# Designing a minibinder against a NimC/NimA family protein

The target is a NimC/NimA family protein from Bacillota.

Target sequence: MSKAYEFLKECGAFFVLSINGDYPAGRPFGAVMEVGDDLYLSTNDMNDAHKQMRENEHIQIVAKKAESREWIRITGIATECDNQALKQRMLEECPILQQRFGAVGMEHFIMFKVKVENVEIK

Starting minibinder sequence: SNKKDEIKELAAKLIKLIGKFGGDDDDDEAFFYMIRIINNPGSKQGKEDLQDLVKIIDKILDKSSGGSKKDKKELLKLLKELRKLFFKR

In silico complex, binder last:
């Protein structure tokens, strides 16, 4: 597992920054999976993040460890991923997603593959 | 005996119930606080996150057209139980 993945798992929650027209937009995310060199994120299809990342694939992920001065910035390219085997794997690796999407409906579960271009650990 | 496991069980129930009230940025904020609470139960940050979780759930309930009055009462009950675990000696 990469240092970036381990950092995000230790933080538990992190912020995903997307482009919203002329302005950045950020919101918290809580689930992450790593397969090979790629990170996988989940969002709800009703969330503005879904629309924004479809319209502009350039994102950053920012997180700070609890009770530490350490933080991370990850720069990457997000592409919606509809691979059912990988989506099932993400539900198994992040069981809290089953709780969240089981309540609203699994059709609302959207997964993004993030191709990591740069990692900065501060 | 295992306070961390009790917190995780309550958090799972809360996540499931919050989903009945909608899926916007406020739900993501609630999820953020719950994950940090689970990872650091009983910490100073966890106690602050719990207070913020209460505030964001209040906001979700005020604006939501989803969920029943029964579900709303259960959500608030679970929040009270979670607070007791954090401040129990």

All structures and binding effects described here are computed, and none has been measured.

## Round 1. Binder positions 23, 36 and 39

Under p.Gly23Ala in a loop, with p.Arg36Leu and p.Asn39Arg in helix 2, binding to the target is predicted to be worse than that of the starting design. Neither sequence can be placed reliably on the target, so no contacts are available to explain the difference. The starting design is retained.

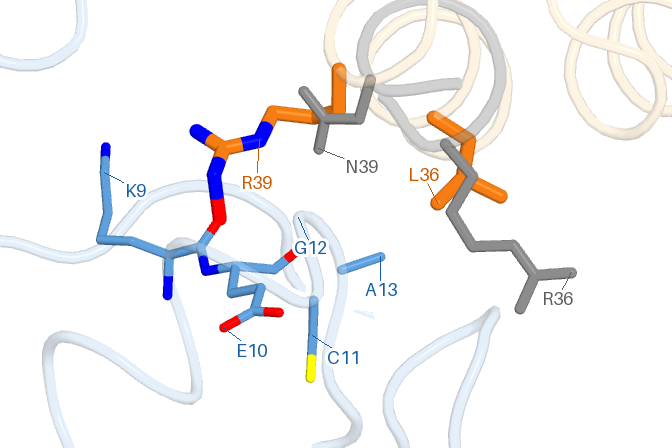
Replacements p.Asn39Arg and p.Arg36Leu near target Lys9 to Ala13, with old side chains in gray, new ones in orange and target residues in blue. Dashes in these pictures mark polar contacts in a single prediction; the discussion ignores those that don't recur across predictions.

## Round 2. Binder positions 19, 35 and 85

According to the prediction, the variant combining p.Gly19Ala, p.Ile35Met and p.Leu85Val binds far better than the starting design. A credible complex now emerges. Met35, in helix 2, packs against target Gly30 and Ile96, while Ala19, in helix 1, grazes target Arg100, Ala103 and Val104. Val85, in helix 4, makes no lasting contact. Flexible methionine may fit this nonpolar patch better than branched isoleucine, and alanine may steady the helix, but their contributions cannot be separated. All three replacements are kept.

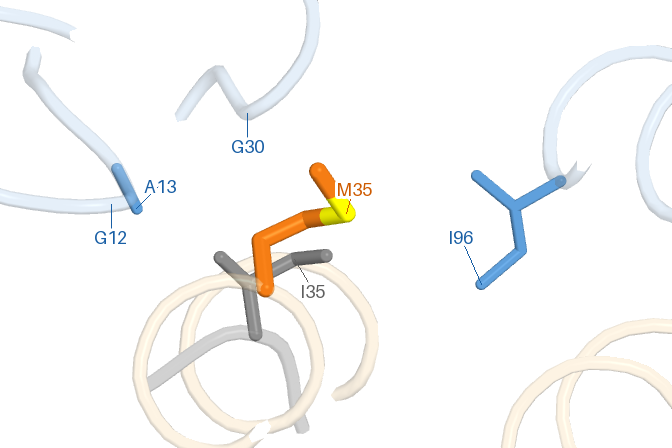
Replacement p.Ile35Met with target Gly12, Ala13, Gly30 and Ile96.

## Round 3. Binder positions 12 and 32

Under p.Ala12Leu and p.Phe32Val, predicted affinity falls sharply, and the binder loses its defined placement. Ala12 only brushes target Ile96 and Gln99, whereas the Phe32 ring rests on target Ala13, Phe14, Phe15 and Pro28. Valine is probably too short to cover that hydrophobic surface, although leucine may share the blame. Both replacements are discarded.

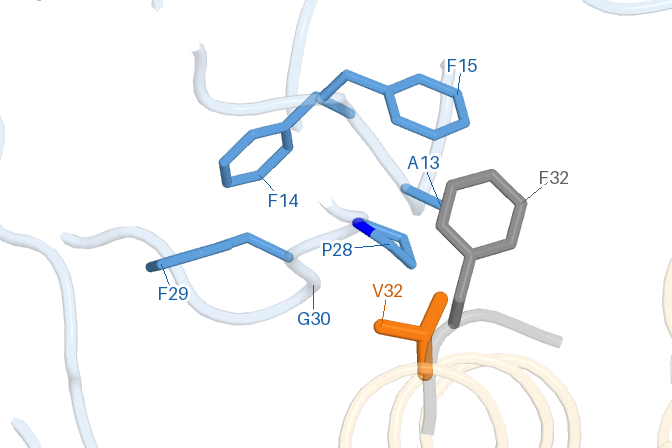
Replacement p.Phe32Val with target Ala13 to Phe15 and Pro28 to Gly30.

## Round 4. Binder positions 7, 12 and 52

With p.Ile7Ala, p.Ala12Glu and p.Asp52Glu, binding is expected to be worse than for the best design so far. Glu12 packs on target Ile96, which alanine only skims, and positions 7 and 52 have no stable target contact before or after. The contacts therefore do not explain the decline; shortening Ile7 might weaken the binder's own packing. The variant is set aside.

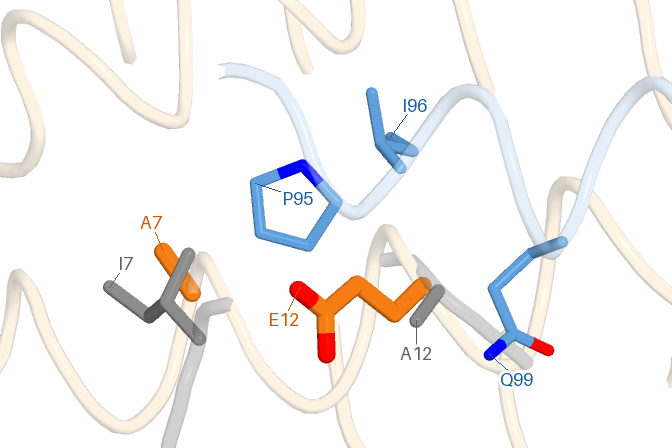
Replacements p.Ala12Glu and p.Ile7Ala, with target Pro95, Ile96 and Gln99.

## Round 5. Binder positions 19, 29 and 36

The variant carrying p.Ala19Ile, p.Glu29Ala and p.Arg36Ile is predicted to bind far worse, with no dependable bound arrangement. Beforehand, Ala19 lies lightly against target Arg100, Ala103 and Val104, Glu29 grazes target Pro28, and Arg36 packs on target Gly12 and Ala13. Isoleucine could crowd the first site or lack arginine's reach at the last. None of the three is adopted.

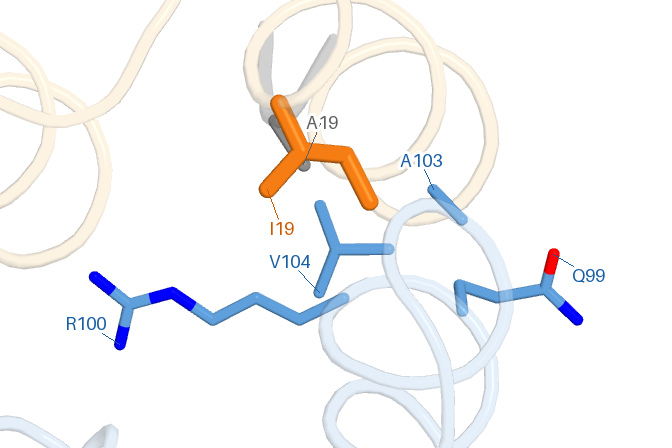
Replacement p.Ala19Ile, overlaid on the earlier design's pose, with target Gln99, Arg100, Ala103 and Val104.

## Round 6. Binder positions 15 and 16

Under p.Ile15Met and p.Lys16Tyr, both in helix 1, computed affinity goes up. Met15 preserves isoleucine's packing on target Ile96 and Arg100. Tyr16 settles onto target Gln99 and Ala103, which lysine scarcely reaches, plausibly because a ring offers a broader surface. Binder Phe31 also gains packing on target Leu97, and binder Met34 on target Ile96. The pair is carried forward.

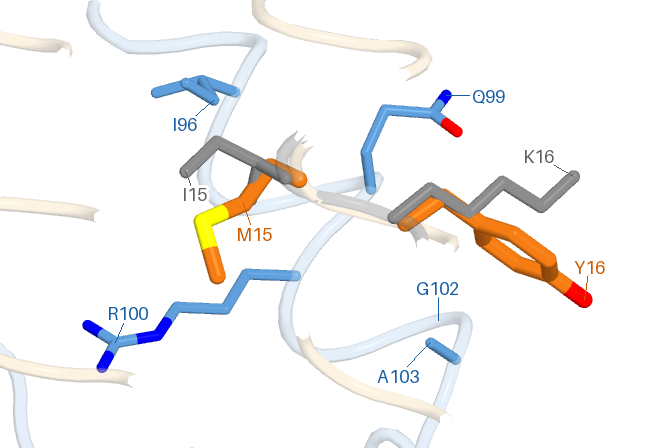
Replacements p.Ile15Met and p.Lys16Tyr with target Ile96, Gln99, Arg100, Gly102 and Ala103.

## Round 7. Binder positions 15, 31 and 45

Under p.Met15Ile, p.Phe31Gln and p.Gln45Trp, modelled binding is much worse and the placement becomes uncertain. Met15 had packed on target Ile96 and Arg100, Gln45 on target Ala66, and Phe31 across target Gly30, Ala31, Ile96, Leu97 and Arg100. Since Ile15 supports a defined complex in round 2, suspicion falls on polar glutamine in a largely nonpolar site, or on bulky tryptophan. The variant is dropped.

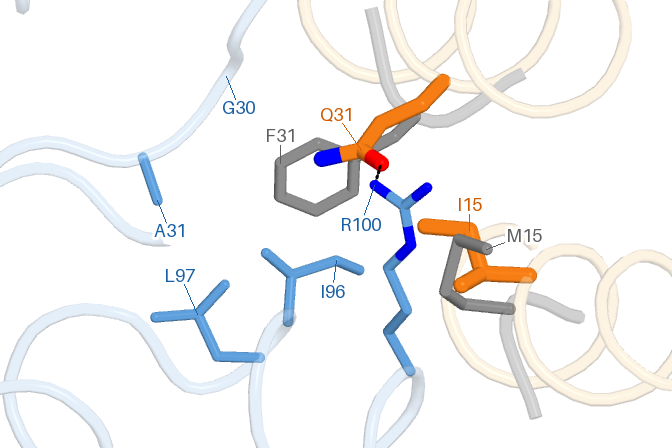
Replacements p.Phe31Gln and p.Met15Ile with target Gly30, Ala31, Ile96, Leu97 and Arg100.

## Round 8. Binder positions 31 and 32

According to the prediction, the p.Phe31Met and p.Phe32Thr variant binds far worse than the best design so far. Met31 holds target Ile96, Leu97 and Arg100 but releases Gly30 and Ala31. Thr32 hydrogen-bonds to the backbone of target Pro28 and Gly30 but leaves Phe14 and Phe15. Binder Asp25 also approaches the like-charged target Asp48, and binder Asn39 and Gln45 lose their packing. The new hydrogen bonds apparently cannot offset these changes, and both phenylalanines stay.

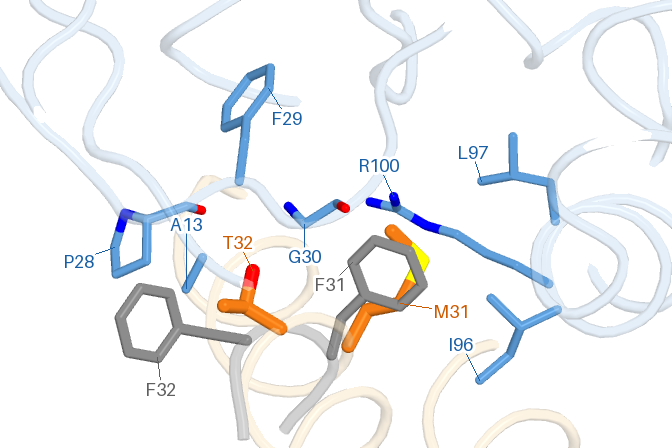
Replacements p.Phe32Thr and p.Phe31Met with target Ala13, Pro28 to Gly30, Ile96, Leu97 and Arg100.

## Round 9. Binder positions 28 and 31

Under p.Asp28Pro and p.Phe31Glu, predicted affinity drops steeply, leaving no trustworthy complex. Proline cannot form the salt bridge that Asp28 makes with target Arg100, and it may distort helix 2. Glutamate brings a charge to the hydrophobic site that Phe31 fills. Either could be responsible, and neither is kept.

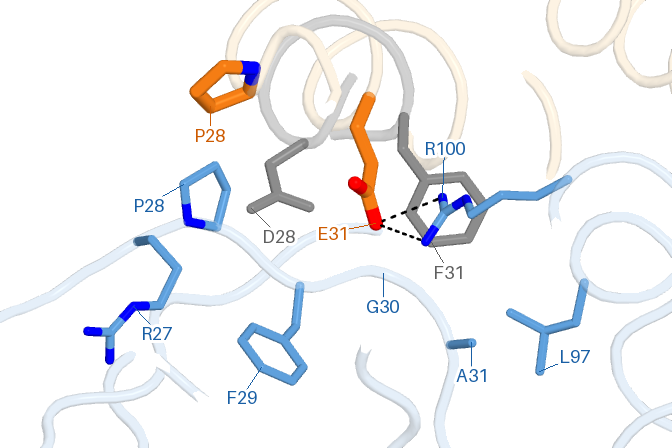
Replacements p.Phe31Glu and p.Asp28Pro with target Arg27 to Ala31, Leu97 and Arg100.

## Round 10. Binder positions 11 and 28

With p.Ala11Val and p.Asp28Glu, binding is computed to be far worse. Val11, like alanine, just touches target Ile96. Glu28 maintains the salt bridge to target Arg100 and adds a hydrogen bond to target Asn47. Binder Met15 gains packing on target Gln99, while binder Met34 loses target Ile96. These modest shifts do not account for so large a decline. Both replacements are rejected.

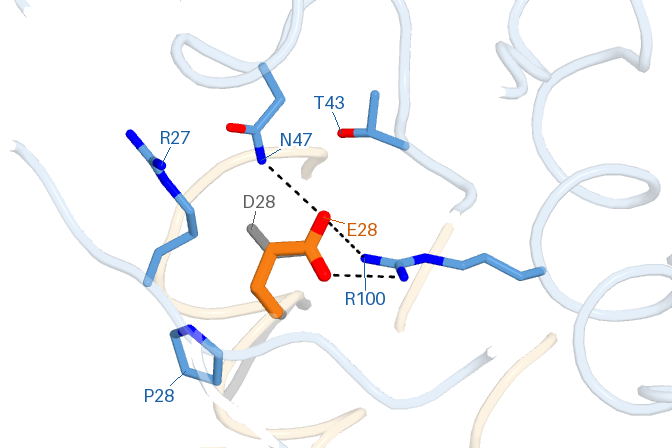
Replacement p.Asp28Glu with target Arg27, Pro28, Thr43, Asn47 and Arg100.

## Round 11. Binder positions 12 and 42

The variant with p.Ala12Glu and p.Gly42Ser is predicted to bind better than the best design so far. Glu12 turns alanine's glancing contact with target Ile96 and Gln99 into packing, presumably through its longer side chain. Ser42, in a loop, stays clear of the target, but nearby Asn39 gains a hydrogen bond to the backbone of target Glu10. Both replacements are kept. Glu12 also appears in round 4, so that decline may reflect its companions or the earlier background.

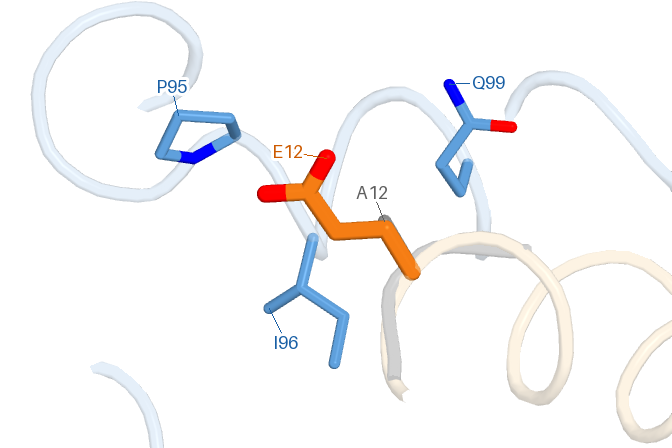
Replacement p.Ala12Glu with target Pro95, Ile96 and Gln99.

## Round 12. Binder positions 8, 27 and 30

Under p.Lys8Gln, p.Asp27Thr and p.Ala30Val, expected affinity goes down. Gln8 newly grazes target Pro95 and Ile96, and position 30 remains out of contact. Thr27 exchanges aspartate's salt bridge with target Arg100 for simple packing. The hydrogen bond to target Glu10 passes from binder Asn39 to Asn40, and binder Asp28 and Phe31 lose some packing. Threonine and valine, both β-branched, may sit poorly in helix 2, though no single cause is established. The variant is not retained.

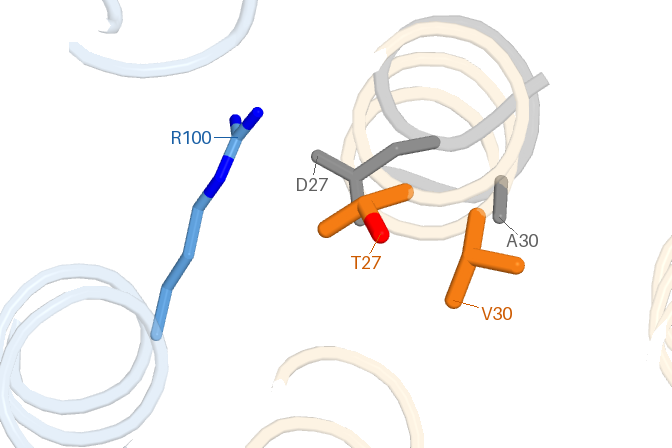
Replacements p.Asp27Thr and p.Ala30Val with target Arg100.

## Round 13. Binder positions 20, 31 and 39

Under p.Lys20Leu, p.Phe31Pro and p.Asn39His, predicted binding is much worse, and no clear binding mode remains. Lys20 only skims target Ala103, while Asn39 bonds to the backbone of target Glu10 and packs on target Gly12. Proline at 31 is the likeliest cause, since it removes the central ring and probably disrupts helix 2. All three are discarded.

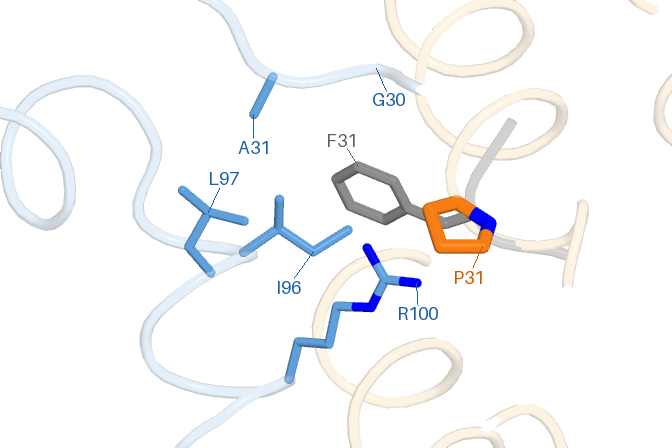
Replacement p.Phe31Pro, overlaid on the earlier design's pose, with target Gly30, Ala31, Ile96, Leu97 and Arg100.

## Round 14. Binder positions 12, 16 and 20

According to the prediction, the variant combining p.Glu12Pro, p.Tyr16Leu and p.Lys20Leu binds far worse, and its position on the target is unresolved. The original residues line one face of helix 1, running along target Ile96, Gln99 and Ala103. Proline may kink this helix, and leucine at 16 offers less surface than tyrosine. The best design so far stands.

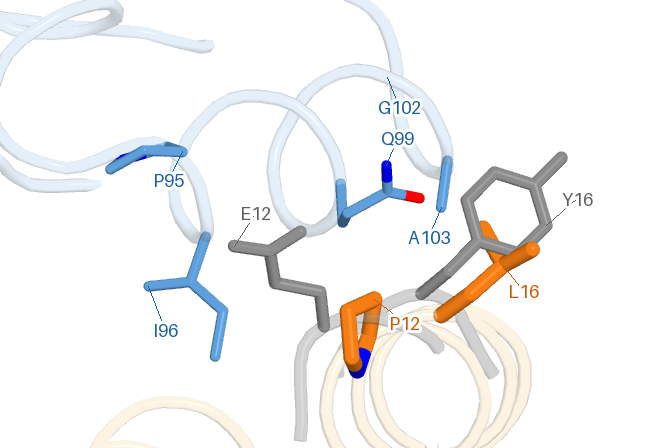
Replacements p.Tyr16Leu and p.Glu12Pro with target Pro95, Ile96, Gln99, Gly102 and Ala103.

## Round 15. Binder positions 16 and 28

Under p.Tyr16Phe and p.Asp28Thr, modelled affinity falls greatly, and the complex becomes ill-defined. Phenylalanine retains the ring that lies on target Gln99 and Ala103, lacking only the hydroxyl. Threonine is the more drastic change, because Asp28 by now packs on target Pro28, hydrogen-bonds to Asn47 and pairs with Arg100. Losing its charge is a plausible but unproven cause. Neither replacement is kept.

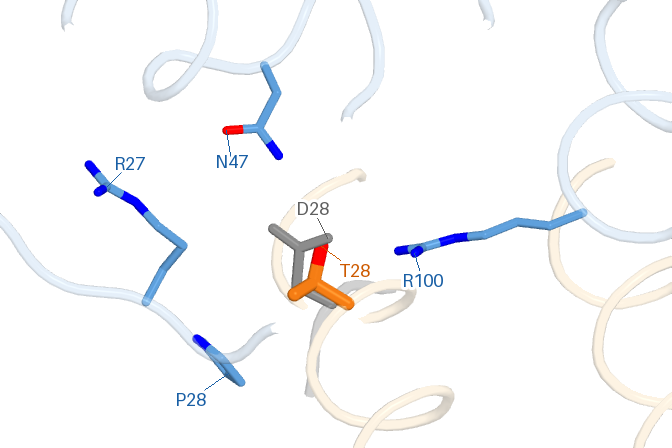
Replacement p.Asp28Thr, overlaid on the earlier design's pose, with target Arg27, Pro28, Asn47 and Arg100.

## Round 16. Binder positions 8, 39 and 88

With p.Lys8Gln, p.Asn39Ala and p.Lys88Arg, binding is predicted to be better. Gln8 packs on target Ile96, where lysine has no stable contact, and position 88 stays off the interface. Ala39 only brushes target Lys9 to Gly12, but its small size may make room for binder Asn40, which takes over the hydrogen bond to the Glu10 backbone and packs on target Ala66.

Binder Asp27 loses its salt bridge to target Arg100, and binder Asp28 and Phe31 shed some packing. Round 12 shows the same losses, so they probably do not explain that decline alone. All three replacements are carried forward.

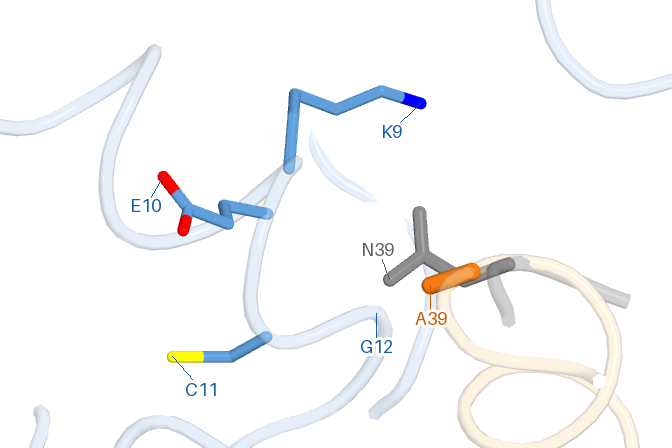
Replacement p.Asn39Ala with target Lys9 to Gly12.

## Round 17. Binder positions 27, 34 and 53

The variant bearing p.Asp27Thr, p.Met34Ala and p.Leu53His is expected to bind far worse, and it cannot be docked with certainty. Asp27 now only grazes target Arg100, and Met34 and Leu53 have no persistent target contact, so the interface explains little. Removing these two hydrophobic side chains may undermine the binder's fold. The variant is abandoned.

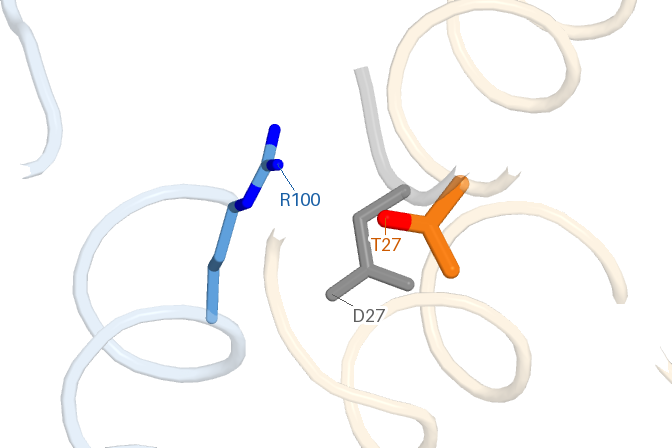
Replacement p.Asp27Thr with target Arg100.

## Round 18. Binder positions 20, 24 and 31

Under p.Lys20Arg, p.Asp24Tyr and p.Phe31Tyr, predicted affinity goes down. Arg20, like lysine, skims target Ala103. Tyr24 trades a faint contact with target Arg100 for packing on Asn44, Met46 and Asn47, and hydrogen-bonds to Asn47. Tyr31 occupies much the same site as phenylalanine and bonds to the backbone of target Ala31.

Binder Asp27 regains its salt bridge, but binder Asp28 loses its bond to target Asn47 and binder Phe32 leaves target Phe14. The new interactions may thus come at the expense of more valuable ones. None of the replacements is adopted.

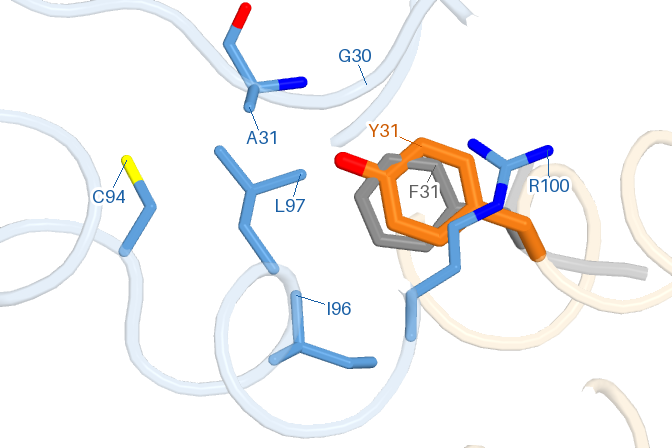
Replacement p.Phe31Tyr with target Gly30, Ala31, Cys94, Ile96, Leu97 and Arg100.

## Round 19. Binder positions 19, 31 and 39

Under p.Ala19Lys, p.Phe31Ile and p.Ala39Gly, computed binding is far worse, with no reliable placement. Ala19 packs on target Arg100, which could repel lysine. Isoleucine is hydrophobic but may not span target Gly30, Ala31, Ile96 and Leu97 as the ring does. Glycine may loosen the end of helix 2 beside target Lys9 to Gly12. All three are rejected.

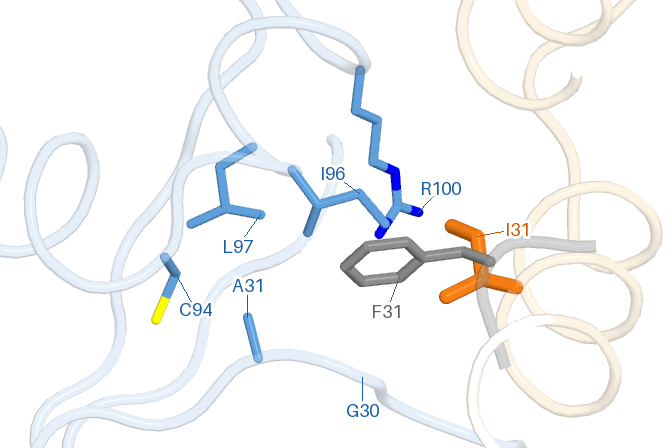
Replacement p.Phe31Ile with target Gly30, Ala31, Cys94, Ile96, Leu97 and Arg100.

## The final design and what the predictions favor

The best design overall comes from round 16 and accumulates the replacements of rounds 2, 6, 11 and 16. It is predicted to bind far better than the starting design, through a confidently modelled interface.

Final sequence: SNKKDEIQELAEKLMYLIAKFGGDDDDDEAFFYMMRIIANPSSKQGKEDLQDLVKIIDKILDKSSGGSKKDKKELLKLLKELRKVFFRR

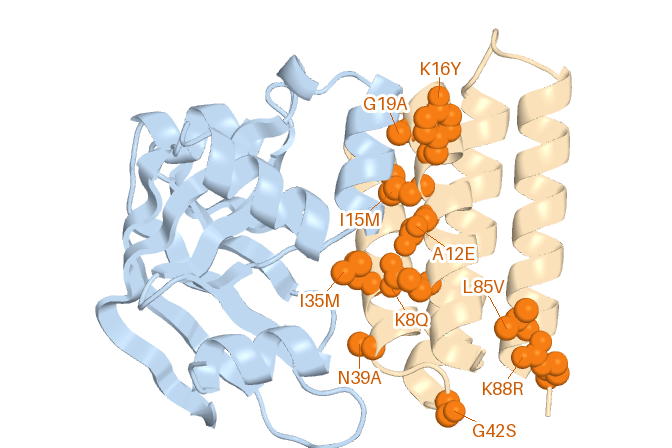
The whole final complex, with the target in pale blue, the binder in pale orange and side chains that differ from the start as orange spheres.

Because every round combines replacements, preferences at individual positions remain inferences. On helix 2, the predictions favor phenylalanine at 31, against target Gly30, Ala31, Ile96 and Leu97, and at 32, against target Ala13, Phe14, Phe15 and Pro28. They favor a short acidic side chain at 28, where aspartate engages target Arg100 and Asn47. Met35 and Arg36 add packing on target Gly30 and Ala13, respectively.

On helix 1, they favor covering target Ile96 with Gln8, Ala11, Glu12 and Met15, placing a tyrosine ring at 16 over target Gln99 and Ala103, and keeping position 19 small beside target Arg100. At the interface's edge, alanine at 39 accompanies a hydrogen bond from Asn40 to the backbone of target Glu10, while Asn40, Ser43 and Gln45 cover target Ala66 and Glu67.

The predictions disfavor variants that replace either phenylalanine or Asp28, enlarge Ala19, put proline in the contacting helices, or remove hydrophobic residues that may support the fold. They also give no reason to add hydrogen bonds at the cost of aromatic packing.